Side-chain changes in a nanobody against a cytochrome c7-like protein

The starting design is a 115-residue nanobody modelled against a cytochrome c7-like domain-containing protein from an Acidobacteriota bacterium. All structures and binding changes here are computed predictions, not measurements.

Target sequence: MHLPQAWTFAPLCISLAGLLFAQACARRDVAQPIAFPHRVHAEKKIRCTFCHAGAERNSQATLPSVTLCMSCHSVVKADAPEIVKVKSYLDSKTEIPWRRIYRLDPEAEVFFNHHRHAAAAVPCATCHGDVASRDVLVREVNLEMGFCVRCHRAAQAKFRDARLASDCATCHR

Starting nanobody: EVQLVESGGGLVQTGDSLRLSCAASGSTSSINSMAWFRQAPGKQRELVARVINDDITIYADFAKVRFTISRDTAKQTVYLQMSSLRPEDTAVYYCAVTRGQPEYWGQGTQVTVSS

Predicted structure:
Amino acid sequence: MHLPQAWTFAPLCISLAGLLFAQACARRDVAQPIAFPHRVHAEKKIRCTFCHAGAERNSQATLPSVTLCMSCHSVVKADAPEIVKVKSYLDSKTEIPWRRIYRLDPEAEVFFNHHRHAAAAVPCATCHGDVASRDVLVREVNLEMGFCVRCHRAAQAKFRDARLASDCATCHR
Amino acid sequence: EVQLVESGGGLVQTGDSLRLSCAASGSTSSINSMAWFRQAPGKQRELVARVINDDITIYADFAKVRFTISRDTAKQTVYLQMSSLRPEDTAVYYCAVTRGQPEYWGQGTQVTVSS
Repeated sequence: MHLPQAWTFAPLCISLAGLLFAQACARRDVAQPIAFPHRVHAEKKIRCTFCHAGAERNSQATLPSVTLCMSCHSVVKADAPEIVKVKSYLDSKTEIPWRRIYRLDPEAEVFFNHHRHAAAAVPCATCHGDVASRDVLVREVNLEMGFCVRCHRAAQAKFRDARLASDCATCHR
Repeated sequence: EVQLVESGGGLVQTGDSLRLSCAASGSTSSINSMAWFRQAPGKQRELVARVINDDITIYADFAKVRFTISRDTAKQTVYLQMSSLRPEDTAVYYCAVTRGQPEYWGQGTQVTVSS
């Protein structure tokens, strides 16, 4: 017994379902309180550590304060709608409630240290993806345990003892 | 951990030029921005000019034509060349630097422009 009639509509249903599925996947970005385009700031050659100063000094990279944003935006595009919103945070003495896009699973109990990776000259894009080209950030890199271990093994000469590169205590304390 | 020393202020006449200097010392290797601000009596402190990294410059509208900011990275010194000075330029001029947060501020240098 052949089923010829169901096939005449299958391409349309598949195409429509595929379009809806693609739309849902493409809309997994995180809505931020301020539309901040990393691309525009990177094109001006502003260093990552100008905004993320903790990346060179701390275990956490830190987020820029509204005071830092307004240190330029008091005179640069000051009337733009997004800058007016940034100024409202400054005037109310509150910080922008950024939503974190990259975080390690807290149940993994990993103690990550940005400043050691910065000192080792690991490019930011290695872990964060091509942030410099993004107007809206999404998570582009899966920071699973295997990701860390593969890089550490390849870079084991940078450790005081090469066996420490993949030792559990190096990450899990 | 960053100390700032401003110099070059003083009393001048309308139309004169001045060059302000601010030398940074201490933990200066991570300074990523140096700026000049000014505050006239009874007014809020306002940005005059900023240099980001070594060469990205930002000016307030009143400063774009008459003032030039520059940085000597080897000396960790920022300069403000002011020309065609006017009485409304009378203010205390402050040097500011950042290594991220917070900003470090100088004590200020007085500039007075007589008519």

Numbering runs sequentially along each chain, without an antibody scheme. The binder's Asn32 and Ser33 in CDR1 and Ile52 in CDR2 gather around the target's helical Phe50. Also in CDR2, Asn53 and Ile56 lie along the target's Lys45–Arg47 loop, Arg50 hydrogen-bonds to the backbone of target Ser71, and Ile58 rests against target Cys72 and Val76. Framework Leu47 meets target Val75, and Gln101 in CDR3 hydrogen-bonds to target Ser65. Each variant modifies the incumbent, the best design so far, and is compared with it.

The first variant changes Ser33 to Thr, Arg50 to Lys and Arg99 to Leu. Ser33 and Arg50 hold the contacts just described, while Arg99 grazes target Ala53 and Arg57. Predicted affinity falls sharply, and no reliable binding pose emerges. Lysine may be a poor substitute for arginine's guanidinium at target Ser71, but the three effects cannot be separated.

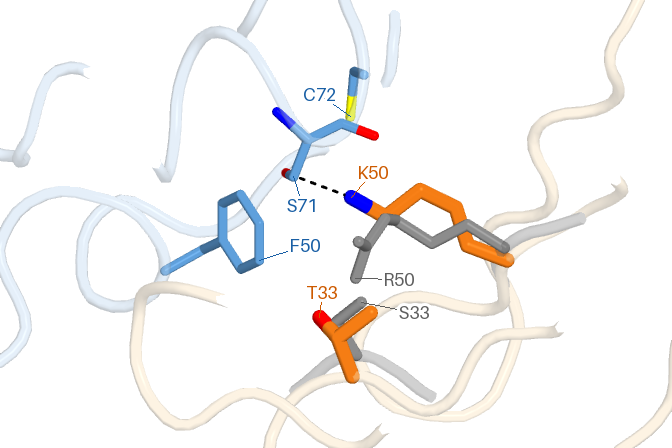
Arg50 to Lys and Ser33 to Thr near target Phe50, Ser71 and Cys72, with old side chains gray, new ones orange and target residues blue. The close-ups each come from a single predicted structure, whose polar contacts are dashed; the text goes by what most predictions agree on, which may be fewer bonds.

Asp54, which brushes target Arg47, changes to Trp. This makes for a worse predicted binder, with no dependable pose. A bulky neutral ring plausibly suits the arginine's surroundings less than an acid does.

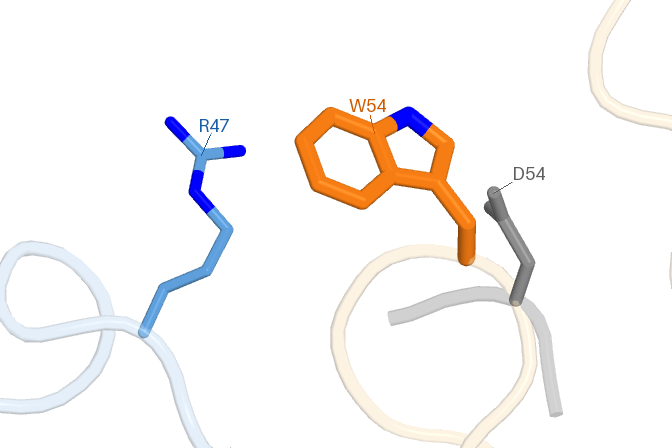
Asp54 to Trp beside target Arg47.

Ser33, lying against target Phe50, changes to Phe. Predicted affinity decreases greatly, and the complex cannot be placed with confidence. There may be too little room here for a second aromatic ring.

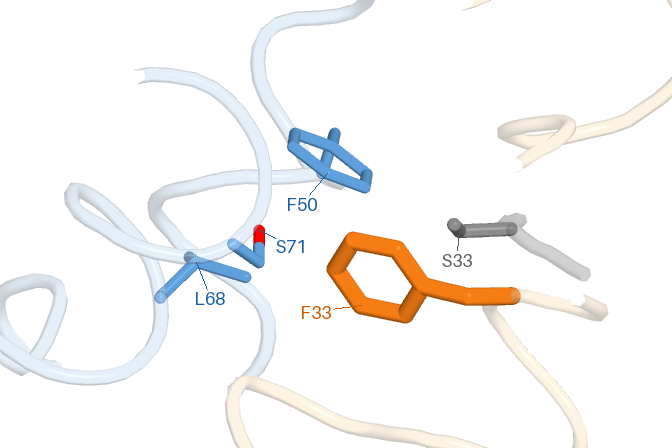
Ser33 to Phe with target Phe50, Leu68 and Ser71.

Thr98 in CDR3, at the edge of target Phe50, changes to Val. The modelled interaction is far weaker and its pose uncertain. These side chains are similar in size, so the hydroxyl may matter, perhaps to the loop's shape; the light target contact does not explain the loss.

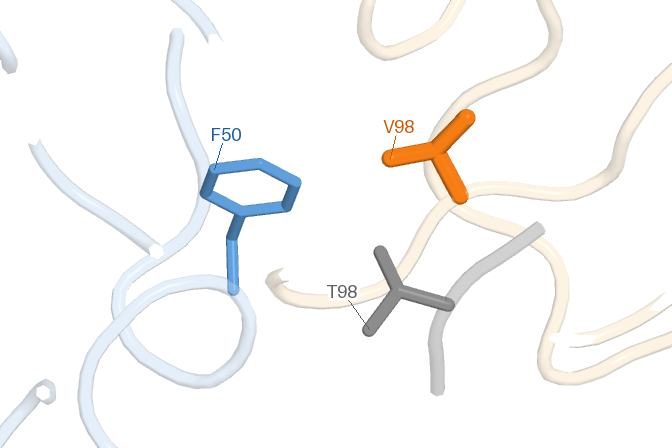
Thr98 to Val near target Phe50.

The next variant changes Asn32 to Ala, Arg50 to Ala and Arg99 to Leu, residues that touch target Phe50, Ser71 and, faintly, Ala53 and Arg57, respectively. Predicted engagement is greatly reduced, with no settled pose. The alanines probably strip away useful contacts, although Leu99 could also contribute.

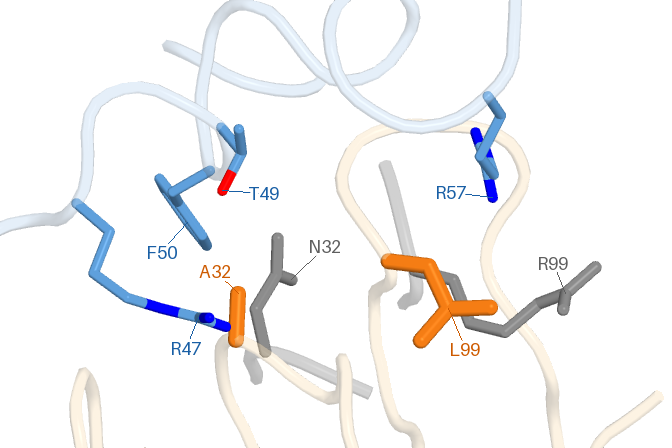
Asn32 to Ala and Arg99 to Leu with target Arg47, Thr49, Phe50 and Arg57.

Ser30 in CDR1, just within reach of target Arg57, changes to Tyr. Predicted affinity improves. The ring lies against target Glu56 and Arg57, probably covering surface that serine is too short to reach. Tyr30 joins the incumbent.

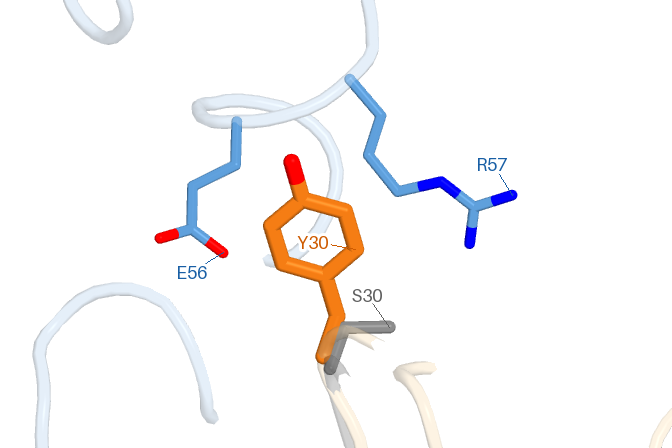
Ser30 to Tyr beside target Glu56 and Arg57.

Tyr59 in CDR2, which skims target Val75, changes to Asp. The result is a much worse predicted binder without a trustworthy pose. So slight a contact explains little, and the ring may instead support the binder's own structure. Tyr59 stays.

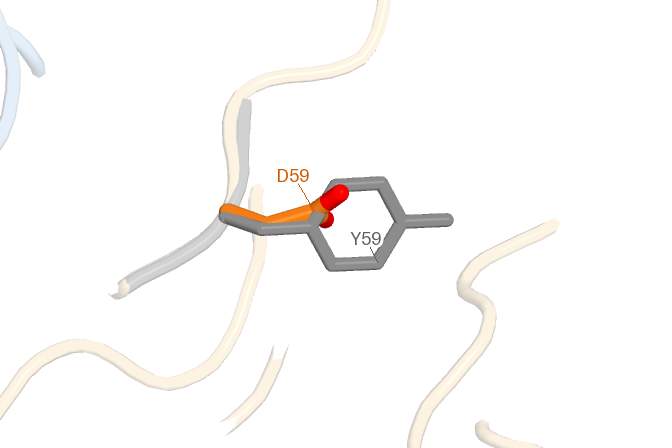
Tyr59 to Asp, with the variant laid onto the earlier design's pose and no target residue close enough to draw.

Asn53, which hydrogen-bonds to the backbone of target Lys45 and leans on Arg47, changes to Gln. Predicted affinity increases. Glutamine keeps those contacts, adds a hydrogen bond to the target's Arg47 backbone and meets Ile46, suggesting that the longer amide fits this loop better. Elsewhere, binder Ile52 gains contact with target Cys72, while Ser33 leaves target Phe50 and Asn32 loses a hydrogen bond to the target's Thr49 backbone. Gln53 is carried forward.

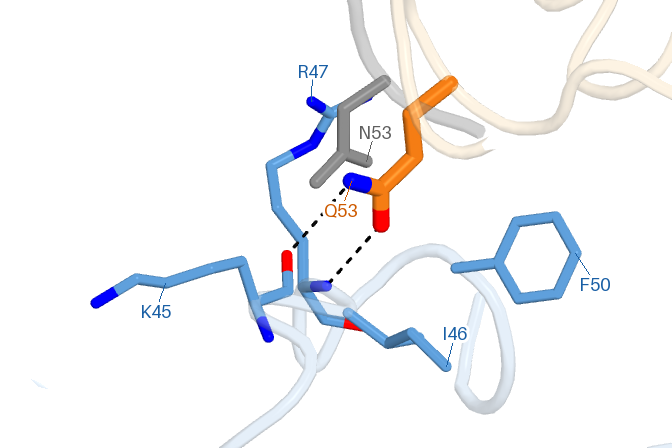
Asn53 to Gln with target Lys45, Ile46, Arg47 and Phe50.

The following variant changes Asn32 to Pro, Asp54 to Glu and Gly100 to Val. Asn32 rests on target Phe50, Asp54 brushes target Arg47, and Gly100 has no lasting target contact. The modelled interaction is stronger than the incumbent's. Pro32 keeps the Phe50 contact, Glu54 forms a salt bridge with target Arg47, and Val100 remains off the interface. Binder Tyr30 also trades its contact with target Arg57 for a hydrogen bond to Arg47. Glutamate's extra reach is a plausible contributor, but no single change can take the credit. All three are kept.

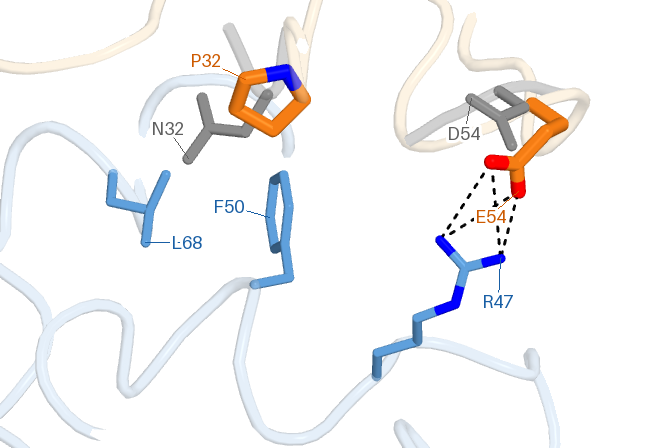
Asn32 to Pro and Asp54 to Glu with target Arg47, Phe50 and Leu68.

Glu54, now paired with target Arg47, changes to Trp. Predicted engagement drops steeply, and the pose becomes unreliable. Tryptophan has now fared worse than both acids, consistent with a preference for negative charge, less bulk, or both.

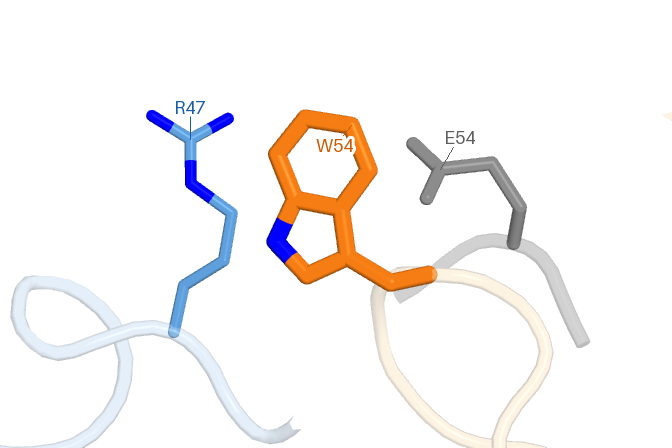
Glu54 to Trp beside target Arg47.

Gln53, which touches target Ile46 and Arg47 and bonds to the Lys45 and Arg47 backbone, changes to Asp. Predicted affinity diminishes. Aspartate forms a salt bridge with target Arg47 but loses the backbone bonds. Binder Tyr30 and Glu54 lose their links to that arginine and Ile52 leaves target Ile46, though Ser33 regains target Phe50. The new acid seems to displace existing partners, and it lacks an amide's hydrogen-bond donor. Gln53 stays.

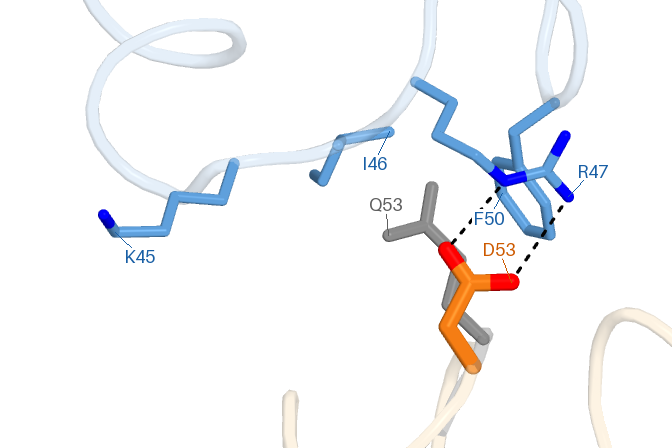
Gln53 to Asp with target Lys45, Ile46, Arg47 and Phe50.

Ile56, seated against target Ile46, changes to Met. This makes for a worse predicted binder. Methionine touches the same residue, so the contacts leave the loss unexplained; a compact, branched side chain may simply fit better than a flexible one.

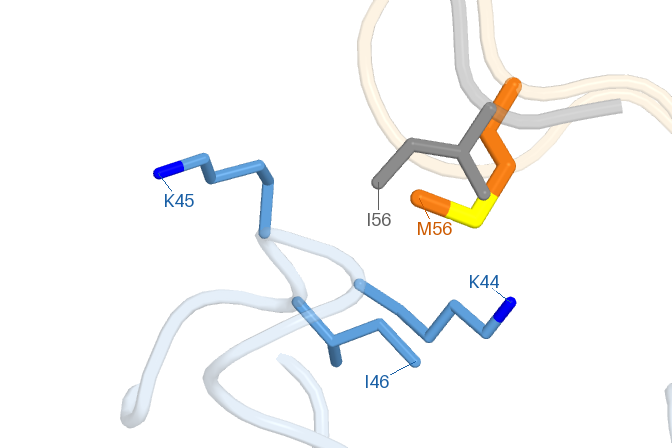
Ile56 to Met with target Lys44, Lys45 and Ile46.

Ser29 in CDR1, which makes no consistent target contact, changes to Asp. Predicted affinity roughly holds. The acid only grazes target Arg57, apparently too loosely for the opposite charges to help. Ser29 is retained.

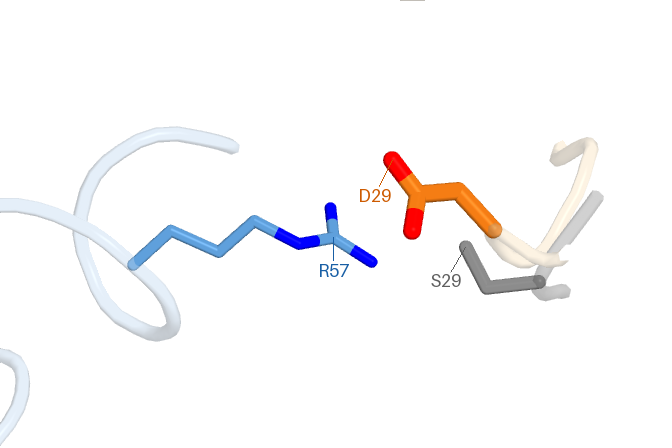
Ser29 to Asp near target Arg57.

Tyr30, hydrogen-bonded to target Arg47, changes to Phe. The modelled interaction is weaker than the incumbent's. The ring lies against target Arg57, and the bond to Arg47 is gone. Since only the hydroxyl is removed, tyrosine's value here probably goes beyond ring packing.

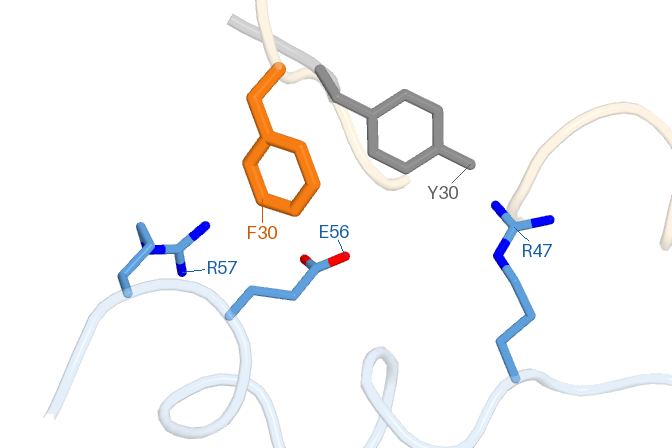
Tyr30 to Phe with target Arg47, Glu56 and Arg57.

Gln101, by now only lightly touching target Ser65 and Thr67, changes to Leu. Predicted engagement is comparable to the incumbent's. Leucine settles against target Thr67 without evident benefit, suggesting that this edge contributes little. Gln101 remains.

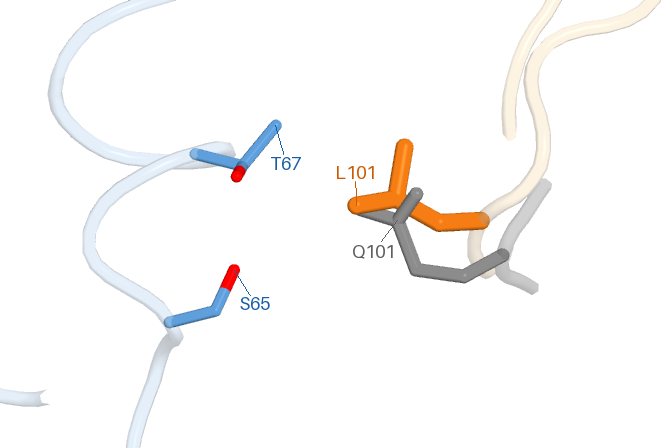
Gln101 to Leu near target Ser65 and Thr67.

Another variant changes Glu54 to Pro, Ile56 to His and Gln101 to Arg. The old residues pair with target Arg47, rest on Ile46 and graze Ser65 and Thr67, respectively. Predicted affinity is greatly diminished. Pro54 meets target Lys45, His56 meets Lys44 and Ile46, and Arg101 meets Thr67. Binder Arg99 gains packing and a backbone hydrogen bond at target Phe50, and Arg50 trades packing for another hydrogen bond at target Ser71. However, the salt bridge disappears, along with the bonds from binder Tyr30 to target Arg47 and from Gln53 to the Lys45 backbone. Disruption around this target loop is the likely cost, though it cannot be assigned to one change.

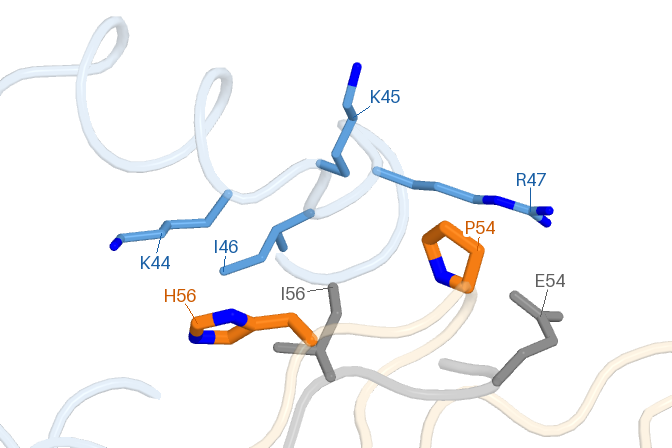
Ile56 to His and Glu54 to Pro with target Lys44, Lys45, Ile46 and Arg47.

The best design overall carries Tyr30, Pro32, Gln53, Glu54 and Val100. Its interface is confidently modelled, and it is predicted to bind far better than the starting design.

Final nanobody: EVQLVESGGGLVQTGDSLRLSCAASGSTSYIPSMAWFRQAPGKQRELVARVIQEDITIYADFAKVRFTISRDTAKQTVYLQMSSLRPEDTAVYYCAVTRVQPEYWGQGTQVTVSS

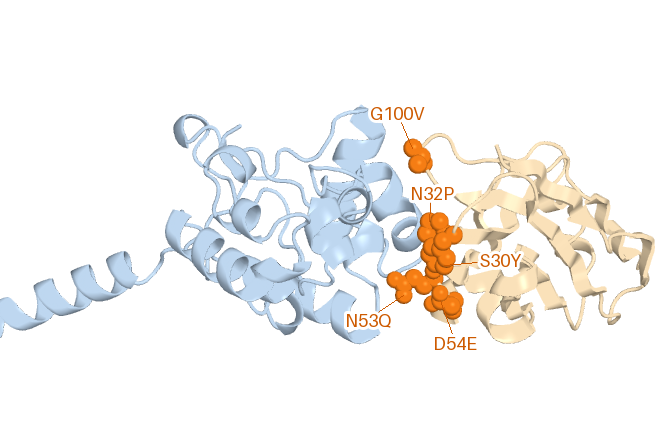
The whole final complex, with the target pale blue, the binder pale orange and side chains that differ from the start as orange spheres.

The predictions favor a binder that engages the target's Lys45–Arg47 loop through complementary groups: a long neutral amide at binder position 53 for the backbone, and glutamate at 54 and a tyrosine hydroxyl at 30 for Arg47. Nonpolar contacts accompany these, with binder Ile52 and Ile56 on target Ile46, Pro32 and Ile52 on Phe50, Ile58 on Cys72 and Val76, and Leu47 on Val75. Binder Arg50, bonded to the target's Ser71 backbone, looks worth keeping, although it is never changed alone.

The predictions also favor keeping binder position 33 small and preserving Thr98 and Tyr59 despite their slight contacts. They disfavor tryptophan at 54, aspartate at 53, methionine at 56 and phenylalanine at 30. Positions 29 and 101 tolerate aspartate and leucine, respectively, with no predicted gain.